# Reshaping a nanobody's interface with 4-oxalocrotonate tautomerase

The target was 4-oxalocrotonate tautomerase from Oceanospirillaceae. Its binding site was almost entirely helical, mixing hydrophobic residues such as Leu24, Leu87 and Val91 with charged ones such as Glu27, Arg31, Glu89 and Asp90. The binder was a 122-residue nanobody. All structures and binding effects described here were computed, and none was measured.

Target sequence: MPVVIFTLPEGMADADGCRQLTQLACEAFARVMDAPSERIRAYVTQTGPHAAWTGGGLNNAAFYQFFVLNDRSSEIVAELHKTFCALLEDVIQADKSQIRGVCQRVHPDDWGIAGLAASSVRKAELSSRNCR

Starting nanobody: QVQLQESGGGLVQAGGSLRLSCAASGTDFVLLIGGWYRQAPGKEREFVATINISGNTNYADSVKGRFTISRDNAKNTVYLQMNSLKPEDTAVYYCAVRVLLRTARFTREDYWGQGTQVTVSS

The predicted pose of the binder on its target:
């Protein structure tokens, strides 16, 4: 269920860099979330030439978006920001000062798992986390 | 916990070669970045070379073209091949690694070796 998407300018990572970034991101995401790794999705998308601009020049900045259910604590979200930033810096040498990312919190009714809502598929698990 | 084992230092004549090795061992870690630093007597520790998990390398200007850093990910080992050695390369060489510890929260940690002496005689 948790998903992370890295958006990278063309040339920032080669195929091996993308493979290692996505593999390590999945592993780290699963550990921080205390979730089965098979639930995690990690993707790299690359912008084409001249398809990205940072104010003042051509874009050499990495971006990430990650999606979690809306019951995850701010502490967990903060750890994920640190984690994805660190992976971009250490695995593909992204410039840390230029890295930006966002967390998208998703209501369980709005998250699809094999065509069903997470509120249905994960009902017992979500009730336990909400103390309900 | 990660332990570093450095080897390959010693005495060599100018123009010679040495290969330093740094093997990282322990449980549940990923070696993200490996590198070498050196400190000559009376001088500050200086950067020599780094290599990240993707194979990207960086070198100090003073060693470019003579030194090559490499890694074996299966062995968690970082190598420094030092060719065309000069007396000014004489120093204690330190391996340094950044790892991702596979704890419950995945923690980044830095570890340093004990250092190995390289002496280049003229």
């Amino acid at each position: 269920m948790p998903v992370v998407i890295f958006t990278l300018p063309e040339g920032m990572a080669d195929a091996d860099g993308c493979r290692q970034l996505t593999q390590l991101a999945c592993e780290a995401f699963a550990r921080v979330m205390d979730a089965p790794s098979e639930r995690i999705r990690a993707y790299v998308t690359q912008t084409g030439p001249h398809a990205a601009w940072t104010g003042g020049g051509l874009n050499n900045a990495a971006f990430y978006q990650f999606f979690v259910l809306n019951d995850r604590s701010s502490e967990i979200v903060a750890e994920l920001h640190k984690t994805f930033c660190a992976l971009l810096e250490d695995v593909i040498q992204a410039d840390k000062s230029q890295i930006r990312g966002v967390c998208q919190r998703v209501h369980p009714d709005d998250w699809g798992i094999a065509g069903l809502a997470a509120s249905s598929v994960r009902k017992a698990e979500l009730s336990s986390r909400n103390c309900r | 916990q990660v332990q570093l084992q450095e080897s390959g230092g010693g005495l060599v004549q100018a123009g010679g070669s040495l290969r330093l090795s740094c093997a990282a061992s322990g449980t549940d870690f990923v070696l993200l970045i490996g590198g070498w630093y050196r400190q000559a007597p009376g001088k500050e520790r200086e950067f020599v070379a780094t290599i990240n998990i993707s194979g990207n390398t960086n070198y100090a200007d003073s060693v470019k073209g003579r030194f090559t850093i490499s890694r074996d990910n299966a062995k968690n080992t970082v190598y420094l091949q030092m060719n065309s050695l000069k007396p000014e390369d004489t120093a204690v060489y330190y391996c340094a690694v950044r790892v991702l510890l596979r704890t419950a929260r995945f923690t980044r940690e830095d570890y340093w070796g004990q250092g190995t002496q390289v002496t280049v005689s003229s």

Numbering runs sequentially along each chain, without an antibody numbering scheme. Every mutation was in the nanobody, and each variant was made from, and compared with, the best design so far.

## CDR2 and CDR3 against the helices

Where N52H + R98L + F106V was introduced, predicted affinity fell sharply. The binder's Asn52 in CDR2 had hydrogen-bonded to the target's Val91 backbone. In CDR3, Arg98 had formed a salt bridge with the target's Asp90, and Phe106 had rested against its Glu27, Ala28 and Arg31. The variant had no reliable pose, and with three contacts altered together, no single mutation could be blamed.

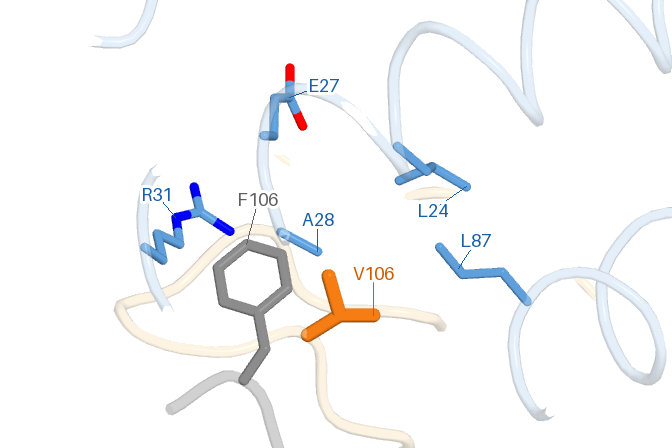
F106V near the target's Glu27, Ala28 and Arg31, with the old side chain gray, the new one orange and target residues blue. The close-ups each come from a single predicted structure, whose polar contacts are dashed; some don't hold up in repeat predictions, and the text doesn't count them.

I53V made for a worse binder in the model. Ile53 in CDR2 had lain against the target's Gln20 and Val91. Valine is one carbon shorter and may have weakened that contact in this design, but the complex was too uncertain to tell.

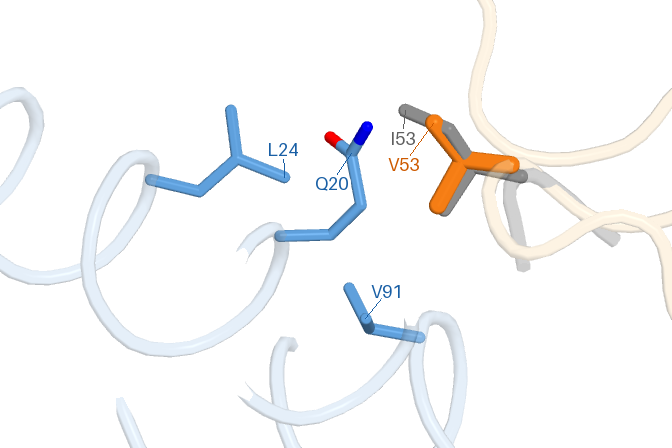
I53V beside the target's Gln20, Leu24 and Val91.

The R105Y variant was predicted to bind no differently. Arg105 in CDR3 had only grazed the target's Val32 and Glu79, whereas tyrosine settled against both and against Ile76. The extra contact brought no evident gain, and arginine stayed.

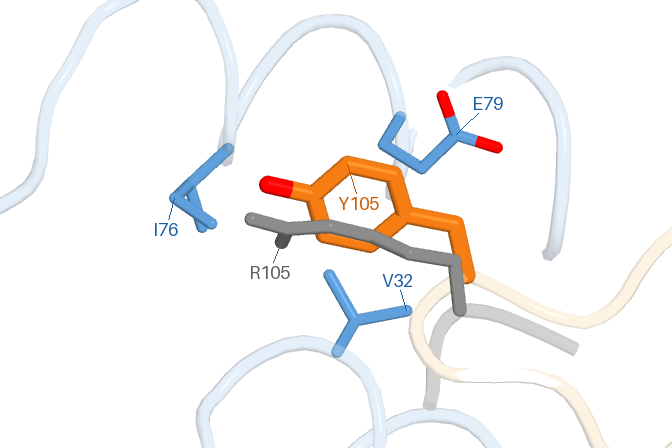
R105Y beside the target's Val32, Ile76 and Glu79.

## CDR2 beside Val91 and Gln93

The expected effect of S54L on affinity was strongly detrimental. The binder's Ser54 had hydrogen-bonded to the target's Val91 backbone. Leucine is larger and has no hydroxyl, and the model could not place the variant with confidence.

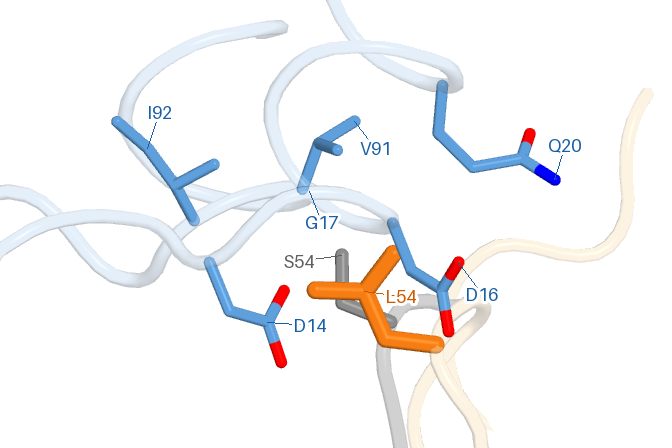
S54L near the target's Asp16, Gly17, Gln20 and Val91.

The S54I variant was likely to bind far less avidly than the best design so far. Isoleucine gave up the same hydrogen bond and likewise yielded no dependable pose. These two variants could not separate the cost of added bulk from that of the missing hydroxyl.

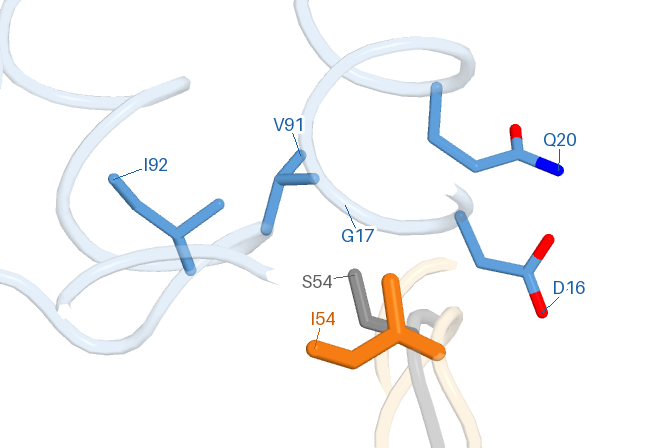
S54I near the target's Gly17, Gln20, Val91 and Ile92.

With S54A + N56R + A104W, modelled affinity climbed. Ala54 lacked serine's hydrogen bond and just brushed the target's Asp16, Gly17, Gln20 and Val91. The binder's Asn56 had hydrogen-bonded to and leaned on the target's Gln93. The longer Arg56 still leaned there but bonded instead to the target's backbone at Met12 and Ile92.

In CDR3, Trp104 kept alanine's faint contact with the target's Arg31 and Val32 and added a touch on Ile76. The binder's Asn52 also gained a hydrogen bond to the target's Asp90 backbone. No one mutation could be credited, and all three were carried forward.

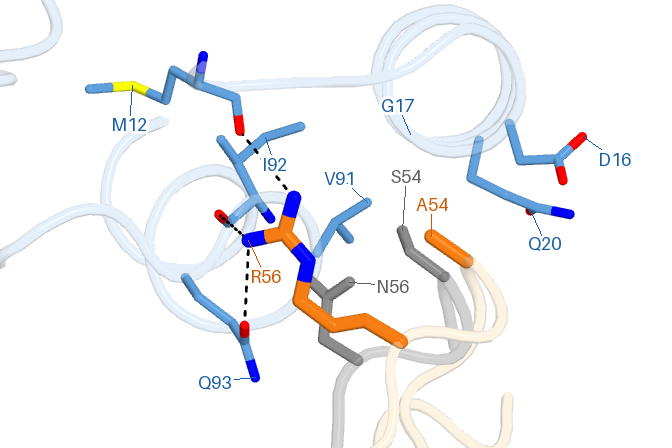
N56R and S54A near the target's Met12, Gln20, Val91, Ile92 and Gln93.

A54H made for a much worse predicted binder. Histidine replaced an alanine that had lightly touched the target around Gly17 and Val91, and no credible pose emerged. Since polar histidine fared as poorly as leucine and isoleucine, while serine and alanine were accommodated, limited room was the likeliest explanation.

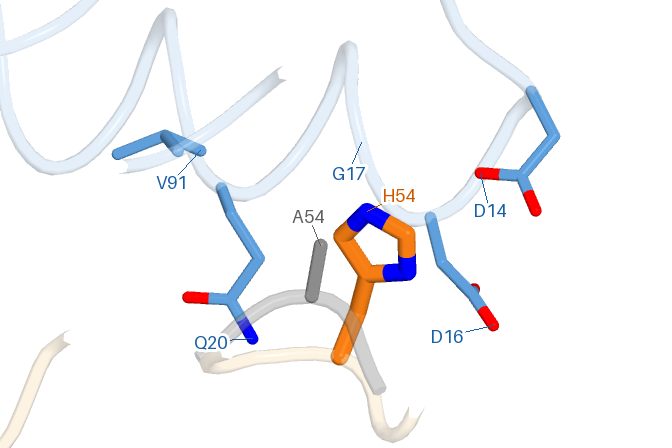
A54H near the target's Asp16, Gly17, Gln20 and Val91.

## Charged and polar contacts across the site

All told, the R102G variant bound more weakly in the calculations. Arg102 in CDR3 had lain along the target's Glu27 and Arg31 and formed a salt bridge with Glu27. Glycine kept only the backbone hydrogen bond to Arg31. The binder's Phe106 also lost its packing on Glu27, though it gained a backbone hydrogen bond to the target's Glu79. Arginine probably served twice here, with its charged tip and its long nonpolar stem.

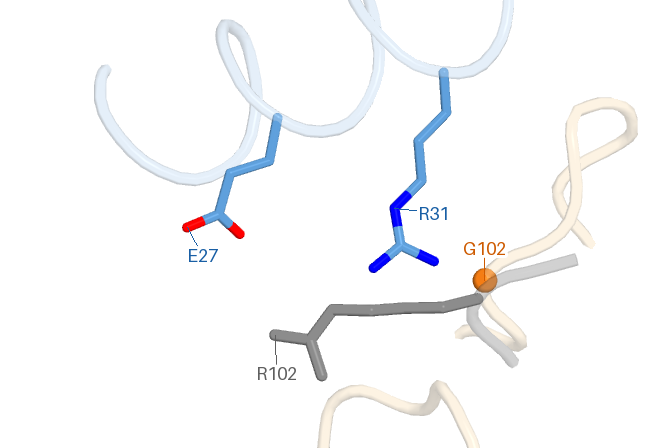
R102G beside the target's Glu27 and Arg31.

The predicted effect of D28R + R98M + R105S was severely detrimental. Asp28 in CDR1 had formed a salt bridge with the target's Arg31, so arginine would bring like charges together. Methionine could not maintain the binder's Arg98 bridge to Asp90, and serine shortened a side chain that had rested on the target's Glu79. Lost charge pairing was a plausible cause, but there was no trustworthy pose to check.

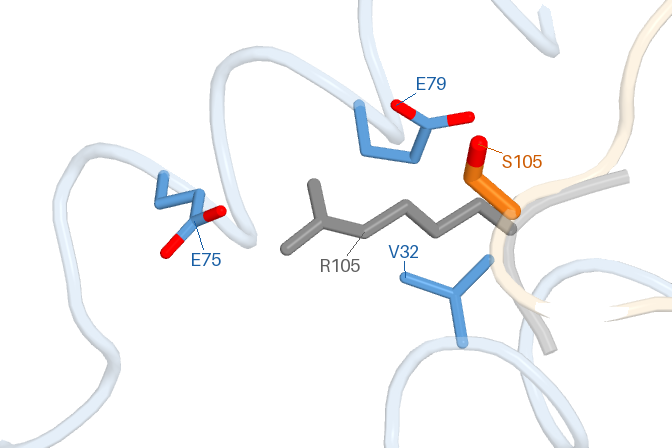
R105S near the target's Val32, Glu75 and Glu79, with the variant laid onto the earlier design's pose.

The R56H variant was likely to bind about as well as the best design so far. Histidine gave up arginine's hydrogen bonds to the target's Met12 and Ile92 backbone and its packing on Gln93, but bonded to the target's Asp14. This position seemed to have a choice of polar partners. Arg56 was retained.

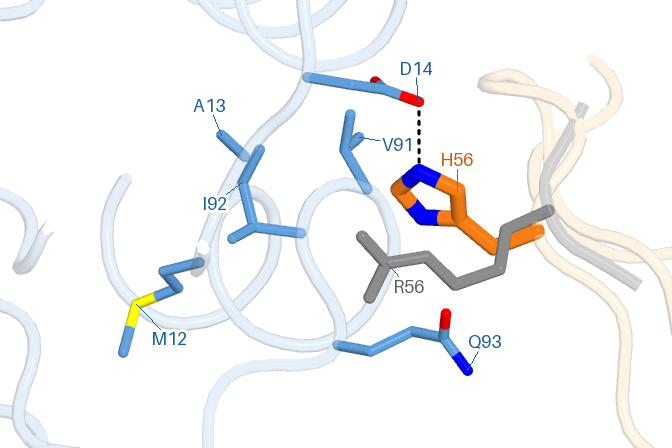
R56H near the target's Met12, Asp14, Ile92 and Gln93.

## The Ala86 to Val91 stretch and its surroundings

Where L100F was made, computed affinity rose. Leu100 in CDR3 had scarcely reached the target's Leu87, while phenylalanine packed against both Ala86 and Leu87. The broader ring probably covered nonpolar surface that leucine had left exposed. Phe100 was carried forward.

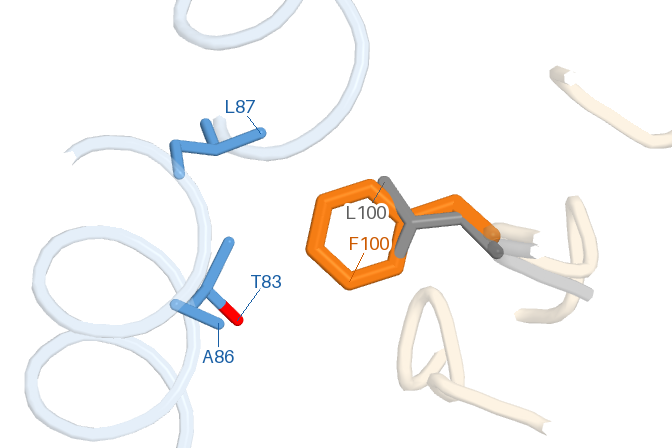
L100F beside the target's Thr83, Ala86 and Leu87.

I53V, made on this newer background, left an essentially unchanged binder in the model. Ile53 now contacted the target's Gln20, Leu24 and Val91, and valine lost only Leu24. The same mutation had been costly earlier, so the intervening changes may have made the interface more forgiving. Isoleucine stayed.

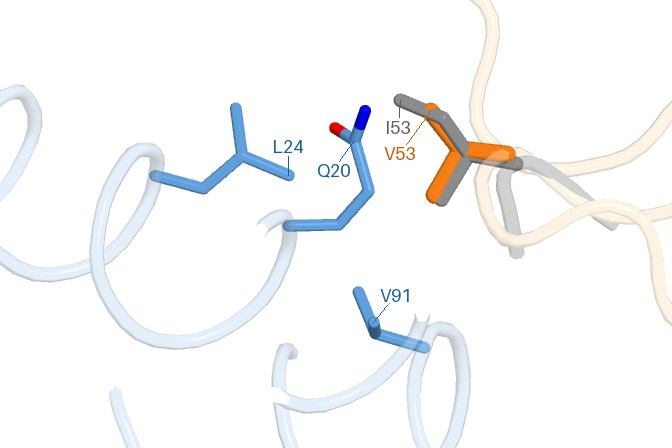
I53V beside the target's Gln20, Leu24 and Val91.

The R108T variant was predicted to bind far more weakly. Arg108 in CDR3 had rested on the target's Ala86 and formed salt bridges with Glu89 and Asp90, despite the like charge of its nearby Lys96. Threonine merely skimmed Asp90. The binder's Asn52 also lost its bond to the Asp90 backbone, and Phe100 lost its packing on Ala86, suggesting that Arg108 helped seat the wider interface.

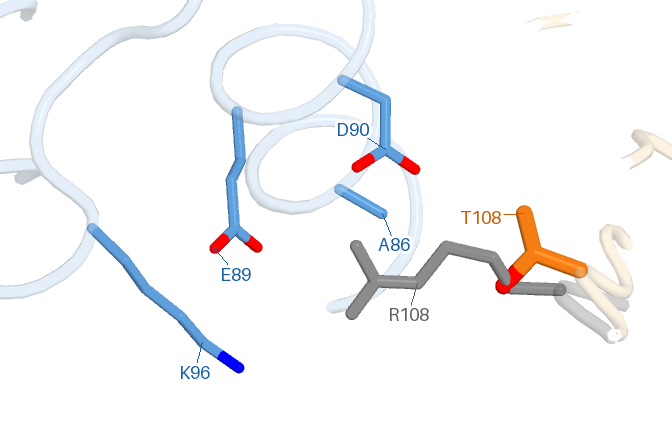
R108T near the target's Ala86, Glu89, Asp90 and Lys96.

The modelled effect of L32F + I53M + T103R was heavily detrimental. Leu32 in CDR1 had lain against the target's Asp90, Ile53 against its Gln20, Leu24 and Val91, and Thr103 in CDR3 had grazed its Arg31. Crowding or charge repulsion might have contributed, but the uncertain pose left the cause unresolved.

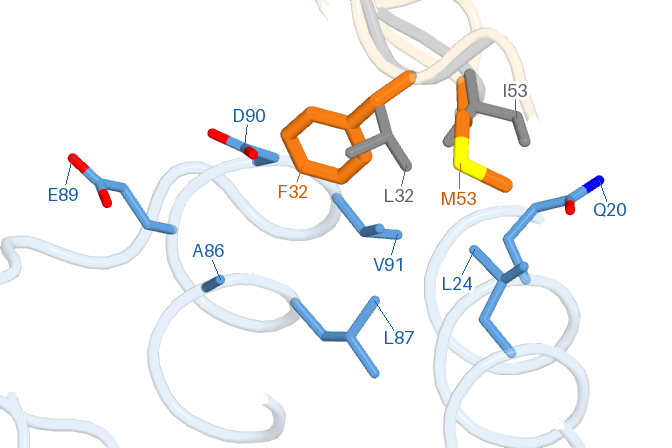
I53M and L32F near the target's Gln20, Leu24, Asp90 and Val91, with the variant laid onto the earlier design's pose.

The I53F + F100L + R108D variant was likely to bind much less avidly than the best design so far. It put a ring in place of the binder's Ile53, removed the Phe100 ring from the target's Ala86 and Leu87, and set a negative charge where Arg108 had paired with Glu89 and Asp90. No convincing pose was found. The charge reversal was a reasonable suspect, given R108T, but was not isolated.

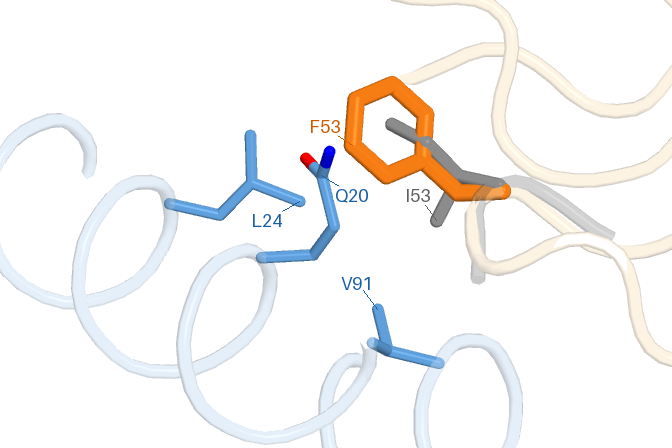
I53F near the target's Gln20, Leu24 and Val91, with the variant laid onto the earlier design's pose.

With T103N, predicted affinity increased. Threonine and asparagine at this CDR3 position both made only glancing contact with the target's Arg31, so the contacts did not explain the gain. Asn103 was kept.

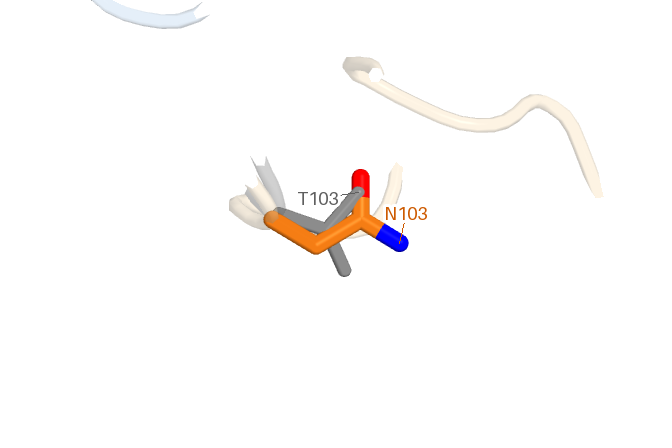
T103N, with no target residue close enough to be drawn.

## The interface as a whole

The best design overall carried S54A + N56R + L100F + T103N + A104W. It had a confidently modelled interface and was predicted to bind far better than the starting nanobody.

Final nanobody: QVQLQESGGGLVQAGGSLRLSCAASGTDFVLLIGGWYRQAPGKEREFVATINIAGRTNYADSVKGRFTISRDNAKNTVYLQMNSLKPEDTAVYYCAVRVFLRNWRFTREDYWGQGTQVTVSS

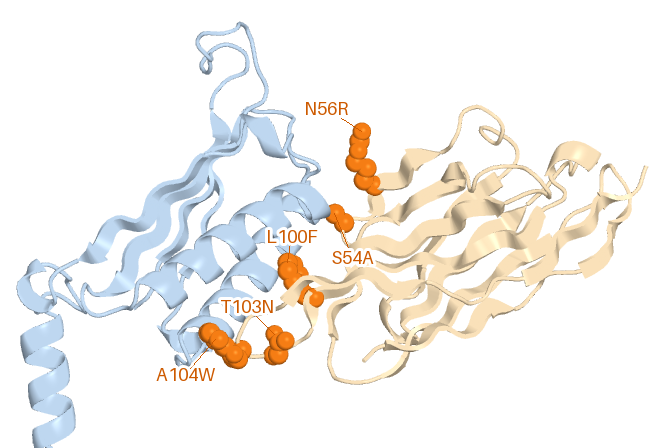
The final complex, with the target pale blue, the binder pale orange and side chains that differ from the start as orange spheres.

The predictions favored arginines facing the target's acidic residues: Arg108 at Glu89 and Asp90, and Arg102 at Glu27. The binder's Arg98 also paired with Asp90, and its Phe106 covered the target's Glu27, Ala28 and Arg31, although neither was mutated alone.

For packing, they favored phenylalanine at binder position 100, over the target's Ala86 and Leu87, and isoleucine at 53, beside its Leu24 and Val91, with valine tolerated only in the later design. In the final model, the binder's Asn52 held the target's backbone at Asp90 and Val91, and Trp104 made a backbone-to-backbone hydrogen bond with the target's Val32. Asparagine was preferred to threonine at binder position 103, while 56 and 105 allowed some latitude.

Above all, the predictions favored keeping binder position 54 as small as alanine or serine, and avoiding changes that strip positive charge from opposite the target's Glu27, Glu89 and Asp90.